A minibinder against a Brassica reverse transcriptase zinc-binding domain-containing protein

Target sequence, possibly one domain of the full protein: MMWLAHLDRLPTRARIAIWAVNTIDTCCVCNVYRETRDHLFLRCELSEQIWLLILKRLGYNPVRFHTWTAFFEWLGLRDNVCPTTLKRLAAQATVYSLWWERNNRLHNSISTPLYVTFKKIDRLVRNSITARRDRKKFRNLMSLWLKHE

Starting binder, 80 residues: GIEEEIDDFFEENEDPEDDQLIEFFAEKMSKAKTEKDRKIVFEYALEEFINPEMAKQFLKVAEKKYGKNGKKWSDYEKLF

Structure prediction before any mutation:
Amino acid sequence: MMWLAHLDRLPTRARIAIWAVNTIDTCCVCNVYRETRDHLFLRCELSEQIWLLILKRLGYNPVRFHTWTAFFEWLGLRDNVCPTTLKRLAAQATVYSLWWERNNRLHNSISTPLYVTFKKIDRLVRNSITARRDRKKFRNLMSLWLKHE
Amino acid sequence: GIEEEIDDFFEENEDPEDDQLIEFFAEKMSKAKTEKDRKIVFEYALEEFINPEMAKQFLKVAEKKYGKNGKKWSDYEKLF
């Protein structure tokens, strides 16, 4: 499981451009906007569409995360919609899969269709829950993940 | 075992707040008697920490509130 605590260290093109003069900083996924952490994971068209699908699976109304700060504030909220464990697990799988797709486009010049990326996230979430199903924290999470399928 | 204690905590505390998580794991880290148990506590705690600030607060609470028995918390900080 990728730890969300490491995500602010990812070498996005915007972060690299701070230190590497005259480098390209356009997003590898959309090729339109600057590749900041906020753009890559939250505001890029691919990411916005993926988050809409993930939020629906978690039982939330559609929302847009405009900044990483807003995203982390959302991850910290407790509510009666979705247990925090499932919310954070799905968020980790989503961020990991978006970073994976970004690297796939950058290094292999191959793009993955939106729905394939969503199914990969779904598989990661299912696998994570299944691997931990004997732990009480995870016992009911599969039924909740499947509820809005 | 330490895994069972952690599991019981989550059975007794549905969707615990971040402060509850930090306090629980800081206590378990401070009272762990073996390096194996400290690693287990640390790995389970990292599942809960969404950002570096929570991890720093966890280490700070463990050091300040429960004392330090010759072990340097900076050794665990490197695992971030």
């Amino acid at each position: 499981m990728m730890w969300l605590a490491h995500l602010d260290r990812l070498p996005t093109r915007a972060r690299i451009a701070i230190w590497a003069v005259n480098t390209i900083d356009t997003c590898c996924v959309c090729n339109v906007y600057r590749e900041t952490r906020d753009h890559l994971f939250l505001r890029c068209e691919l990411s916005e569409q993926i988050w809409l699908l993930i939020l629906k699976r978690l039982g939330y109304n559609p929302v847009r995360f405009h900044t990483w700060t807003a995203f982390f504030e959302w991850l910290g909220l407790r509510d009666n919609v979705c247990p925090t464990t499932l919310k954070r697990l799905a968020a980790q799988a989503t961020v990991y899969s978006l970073w994976w797709e970004r690297n796939n486009r950058l290094h292999n010049s191959i793009s993955t269709p939106l729905y394939v990326t969503f199914k990969k996230i779904d598989r990661l979430v299912r696998n994570s829950i299944t691997a931990r199903r004997d732990r009480k924290k995870f016992r009911n999470l599969m039924s909740l993940w499947l509820k809005h399928e | 075992g330490i895994e069972e204690e952690i599991d019981d905590f989550f059975e007794e505390n549905e969707d615990p707040e971040d402060d509850q998580l930090i306090e629980f794991f800081a206590e378990k880290m401070s009272k762990a008697k073996t390096e194996k148990d400290r690693k287990i506590v640390f790995e389970y705690a990292l599942e809960e920490f969404i950002n570096p600030e929570m991890a720093k607060q966890f280490l700070k609470v463990a050091e300040k509130k429960y004392g330090k028995n010759g072990k340097k918390w900076s050794d665990y900080e490197k695992l971030f």

The site combined basic side chains with a hydrophobic patch. Binder D7, D8, F10, E11, Y44 and E47 met the target stretch from R135 to K137, while binder D18 paired with target R78 and R88. Binder I50 and N51, in the loop after helix 3, lay against the patch around target F72 and L75. All structures and binding effects described here were inferred by computation, and none was observed in an experiment. Each variant was built on the best design so far, the incumbent, and compared with it.

The substitution I50->P was predicted to bind more weakly. The loop isoleucine had rested against target L4, L75 and R88, and with proline the complex could not be placed reliably. Proline shortens the hydrophobic reach and constrains the backbone, and either effect may have mattered. The starting design remained the incumbent.

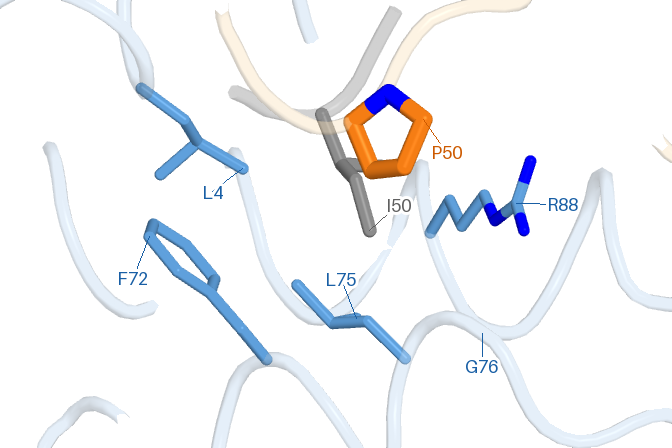
I50->P near target L4, F72, L75 and R88, with the old side chain gray, the new one orange and target residues blue. The close-ups each come from a single predicted structure, whose polar contacts are dashed; the text follows the consensus of the predictions, so the two can differ.

With E47->Q and F80->Y together, the variant was expected to be a far weaker binder and was dropped. E47, in helix 3, had formed salt bridges with target R135 and K137, and the backbone of the terminal F80 had hydrogen-bonded to target H6. No dependable pose emerged. Glutamine keeps the size of glutamate without its charge, which suggests a cause, although the tyrosine may have contributed.

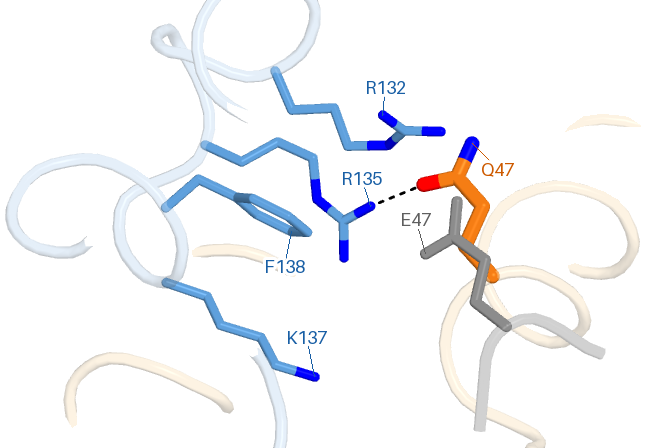
E47->Q with target R132, R135, K137 and F138.

A variant carrying E48->D and F80->L was predicted to bind far more tightly and became the incumbent. The shorter acid in helix 3 kept both the salt bridge to target K137 and the backbone hydrogen bond to target R88. L80 lay against target W3, and its backbone bonded to target R9 in place of H6, while binder D7 lost its packing against target R135. A less flexible acid and new hydrophobic contact could each have helped, but their shares were not separated.

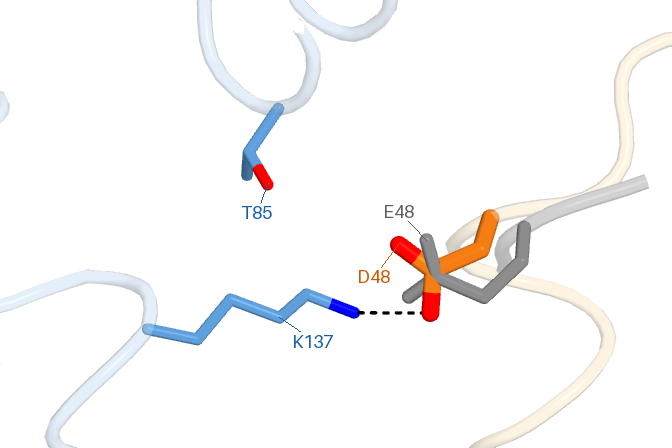
E48->D beside target T85 and K137.

F10->Y left predicted binding about the same and was not adopted. Both rings, projecting from helix 1, lay against target K137. An aromatic face can cover the hydrocarbon stem of a lysine, and the added hydroxyl apparently made little difference.

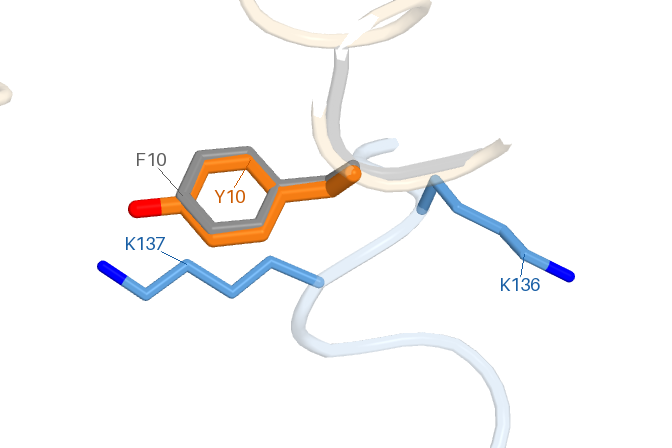
F10->Y next to target K136 and K137.

Combining F10->Y with I50->P gave a variant expected to be a weaker binder, so the incumbent stood. Y10 again rested on target K137. I50 had touched target F72, L75 and R88 and shared a backbone hydrogen bond with target A5, whereas P50 kept only the F72 contact and bonded through its backbone to target W3. Since the tyrosine alone had been neutral, the proline, with its shorter reach and no amide hydrogen, was the likely cause.

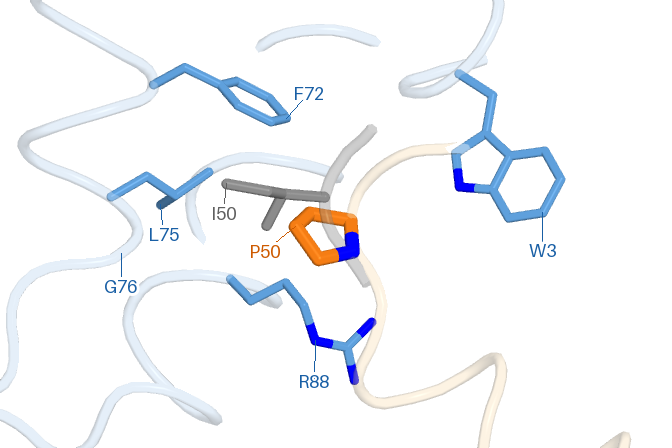
I50->P amid target W3, F72, L75 and R88.

The pair E11->D and L21->F was predicted to bind much more weakly and was discarded. In helix 1, D11 preserved the glutamate's packing on target K136 and its salt bridge to target R139, and added a bridge to K136. In helix 2, L21 had only grazed target R78, and F21 found no lasting partner, though the backbone of binder D15 gained a hydrogen bond to R78. These contacts did not explain the loss.

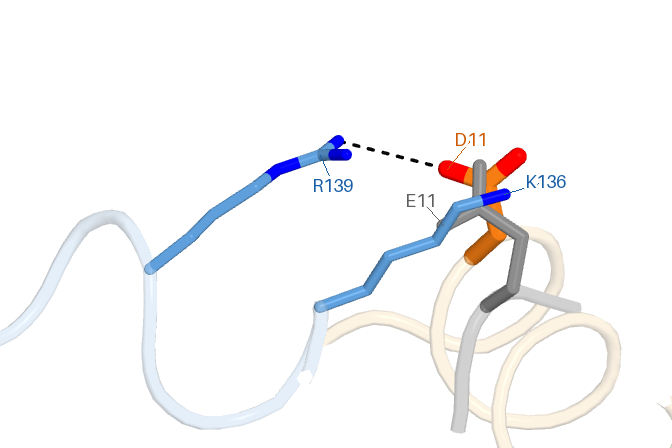
E11->D with target K136 and R139.

D7->S with F49->W was expected to make a much weaker binder and was not retained. D7, in helix 1, had lain against target K136 and hydrogen-bonded to its backbone, while the loop residue F49 had just brushed target W3. The variant had no trustworthy pose. Serine is shorter than aspartate and uncharged, and tryptophan needs more room than phenylalanine, so either could have been responsible.

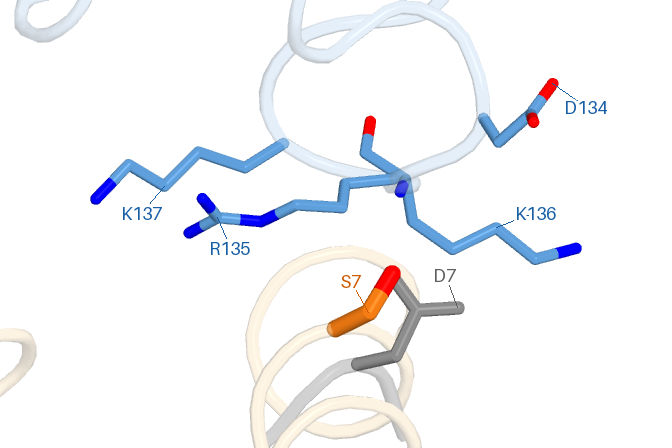
D7->S near target R135, K136 and K137, with the variant overlaid on the earlier design's pose.

N51->I was predicted to bind more tightly and was carried forward. Both asparagine and isoleucine sat against target F72, but a hydrocarbon side chain probably suited that ring better than an amide, which gives up bonds to water when covered. Nearby, binder I50 gained contact with target Q92 and lost it with L75. Binder D15 no longer packed against target T84, and binder L80 lost its hydrogen bond to target R9. The gain thus appeared to come from better-matched chemistry at an existing contact.

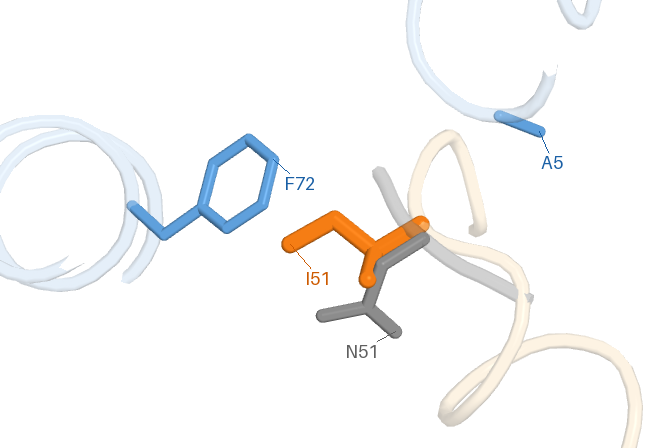
N51->I beside target A5 and F72.

For D7->Y with L46->V, the prediction was far weaker binding, and the incumbent was kept. D7 had held the backbone of target K136, whereas L46, in helix 3, had no persistent target contact at this stage. The modelled complex was uncertain. Replacing a small acid with a large ring was a plausible cause, but valine is less favorable in helices than leucine and could also have disturbed the binder.

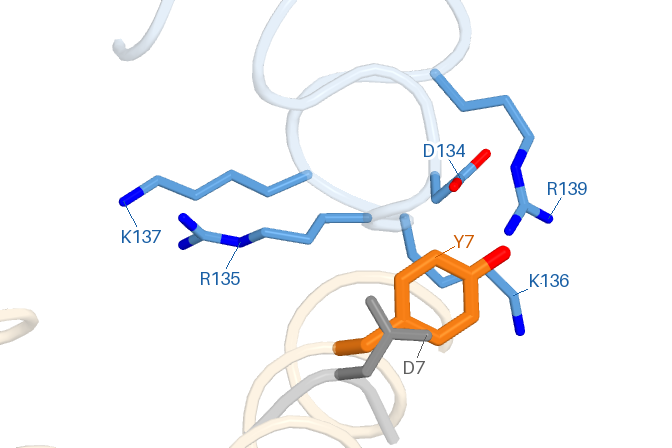
D7->Y near target R135, K136, K137 and R139, with the variant superimposed on the earlier design's pose.

On its own, D48->F yielded a variant expected to be a far weaker binder, and it was set aside. The aspartate had paired with target K137 while its backbone bonded to target R88, and no reliable pose survived the substitution. A phenyl ring cannot form the salt bridge, and it probably fitted poorly between these basic residues.

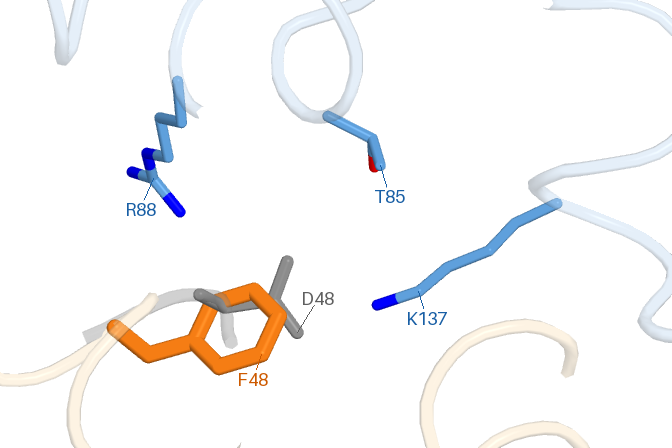
D48->F among target T85, R88 and K137.

F10->M was predicted to bind far more weakly and was not taken up. Phenylalanine had covered target K137, but with methionine the binder's placement became doubtful. Since tyrosine had been tolerated, hydrophobicity alone seemed insufficient here. A flat, rigid ring may have been needed to seat the lysine or to support the binder's own helix.

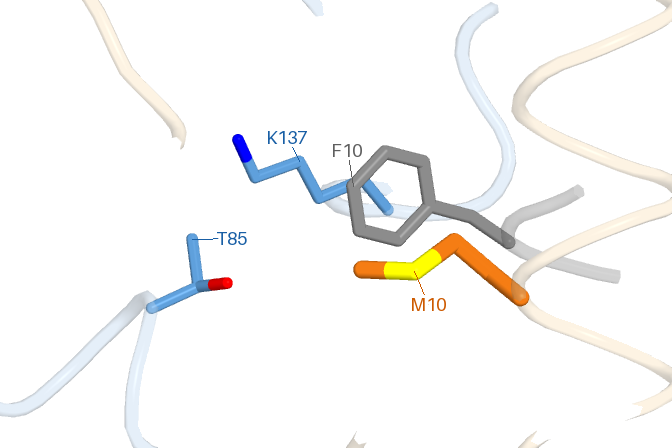
F10->M near target T85 and K137, with the variant overlaid on the earlier design's pose.

Introducing L46->F and M54->F produced a much weaker predicted binder, leaving the incumbent in place. Position 46 still had no steady partner. In helix 4, M54 had scarcely reached target R88, whereas F54 lay against target Q92 and V95 in a shifted pose. Binder D48 and I50 gained backbone hydrogen bonds to Q92, and binder D7 a salt bridge to target R135. However, binder E17 lost its packing on target R78, binder E47 its bridge to target R132, and D48 its backbone bond to R88. The added bulk may have displaced better interactions than it created.

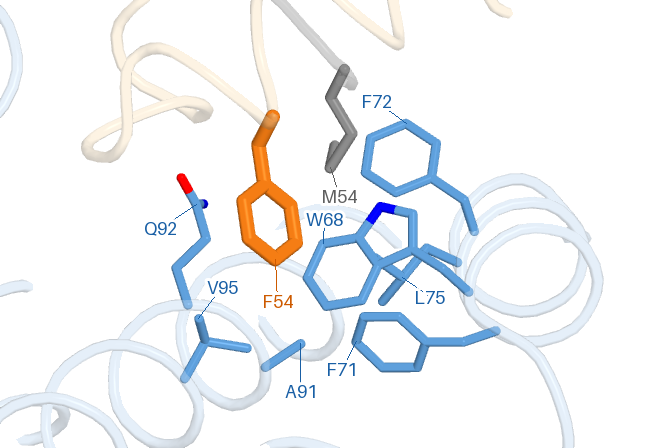
M54->F near target F72, L75, Q92 and V95, with the old binder overlaid on the new pose.

The variant with D7->Y and E17->Y was expected to bind far more weakly and was abandoned. D7 had engaged target K136, and the loop residue E17 had lain along target R78 and formed a salt bridge with it. No credible pose remained. Removing two acids probably reduced the attraction to this basic surface, though neither substitution could be singled out.

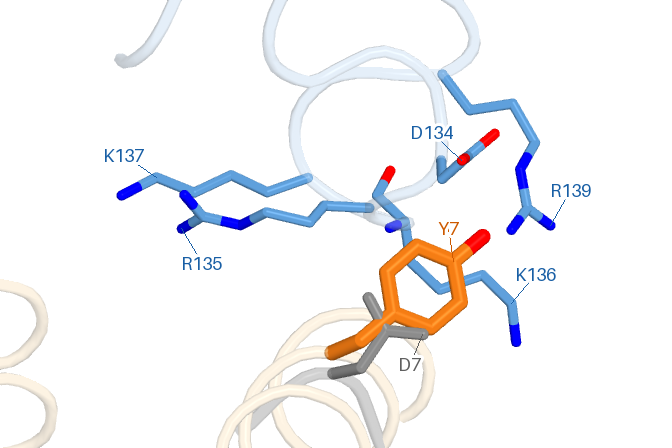
D7->Y beside target R135, K136, K137 and R139, with the variant placed on the earlier design's pose.

L21->I with E43->R was predicted to bind more weakly and did not replace the incumbent. The marginal contact of position 21 with target R78 disappeared, and neither residue at position 43, in helix 3, held the target steadily. Even so, the pose moved and binder D48 lost its backbone bond to target R88. The effect was presumably indirect, through altered helix packing or a less negative binder.

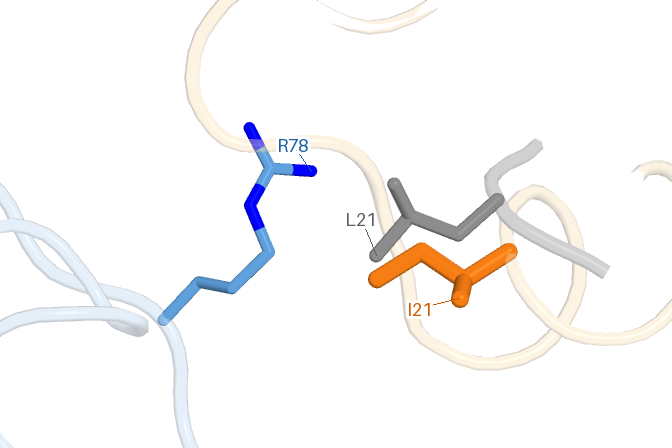
L21->I next to target R78.

P52->E together with L79->Y was expected to be a stronger binder and became the incumbent. P52, at the start of helix 4, had touched target A5, but E52 had no stable target contact, and neither did the old or new residue at position 79 in helix 5. The binder settled into a different pose, in which its I50 regained target L75, its I51 reached target W68, and its E53 formed a salt bridge with target R37. Removing the proline may have let the neighboring loop fit better, but a contribution from the tyrosine could not be excluded.

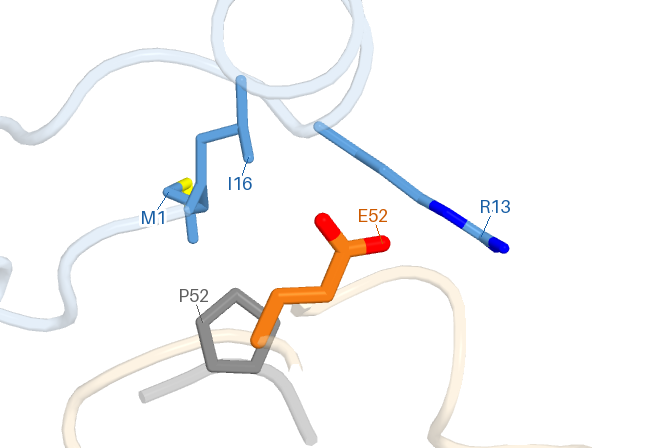
P52->E near target M1, R13 and I16, with the old binder superimposed on the new pose.

D7->A alone was predicted to bind far more weakly and was not kept. In the incumbent, the aspartate lay against target K136, hydrogen-bonded to its backbone and paired with its charge. With alanine, which can supply neither polar interaction, the pose was unresolved. This isolated the importance of D7 and suggested that its loss had contributed to the earlier serine and tyrosine results.

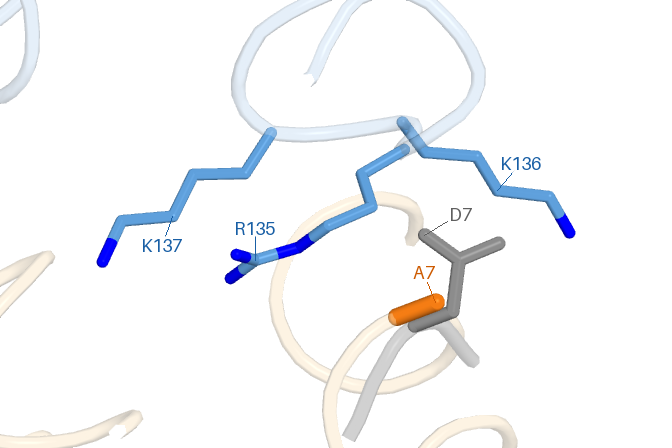
D7->A near target R135, K136 and K137, with the variant overlaid on the earlier design's pose.

With D18->N and I50->M, the design was expected to be a much weaker binder, and the incumbent held. In helix 2, salt bridges from D18 to target R78 and R88 gave way to hydrogen bonds from N18 to R88 and the backbone of target G76. M50 kept target R88 and Q92, exchanged L75 for L4, and gained a backbone bond with target A5. The pose shifted, bringing binder E52 near a like charge and separating binder I51 from target W68 and binder E11 from its bridge to target K136. New hydrogen bonds apparently failed to compensate for the lost charge and packing, although the two substitutions were not tested apart.

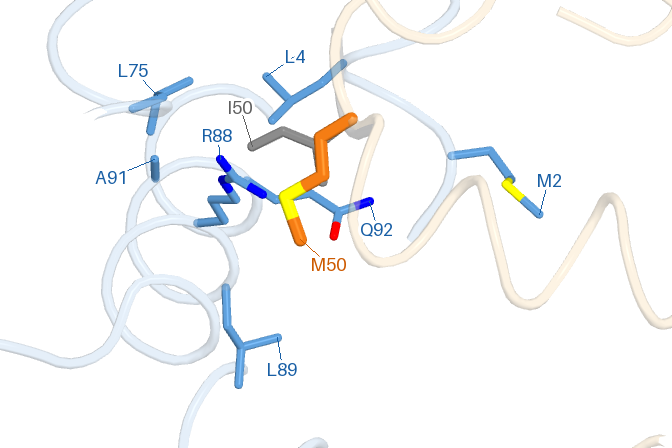
I50->M among target L4, L75, R88 and Q92.

D48->I was predicted to bind much more weakly and was dropped. Aspartate had linked target K137 and R88 through its side chain and backbone respectively, and the isoleucine variant had no well-defined pose. Both hydrophobic replacements had now weakened predicted binding while both acids had been accommodated, which pointed to a need for negative charge.

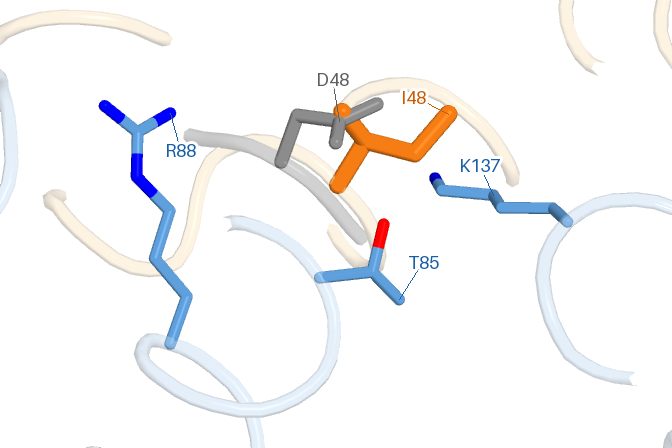
D48->I near target T85, R88 and K137, with the variant overlaid on the earlier design's pose.

The best design carried E48->D, N51->I, P52->E, L79->Y and F80->L. It had a confidently modelled interface and was predicted to bind far more tightly than the starting design.

Final sequence: GIEEEIDDFFEENEDPEDDQLIEFFAEKMSKAKTEKDRKIVFEYALEDFIIEEMAKQFLKVAEKKYGKNGKKWSDYEKYL

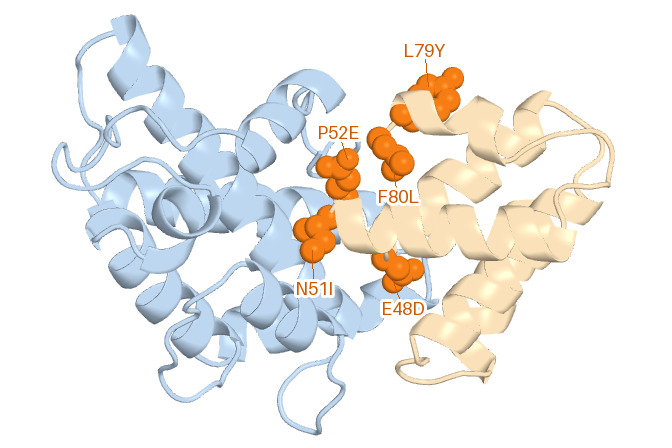
The whole final complex, with the target pale blue, the binder pale orange and side chains that differ from the start shown as orange spheres.

For this target, the predictions favored acids facing the basic residues and aliphatic side chains on the hydrophobic patch. The clearest preferences were for binder D7 against target K136, an acid at binder position 48 against target K137, and an aromatic ring at binder position 10 over that same lysine. Binder D18, between target R78 and R88, and binder E47, among target R132, R135 and K137, also appeared worth keeping, although they were changed only in paired substitutions. On the patch, the predictions favored binder I50 against target L75, R88 and Q92, and binder I51 against target W68, F72 and L75, supported by binder M54 and by binder E53 pairing with target R37. They disfavored removing the interface acids, placing proline at position 50 or methionine at position 10, and, less certainly, enlarging positions 46 and 54 together.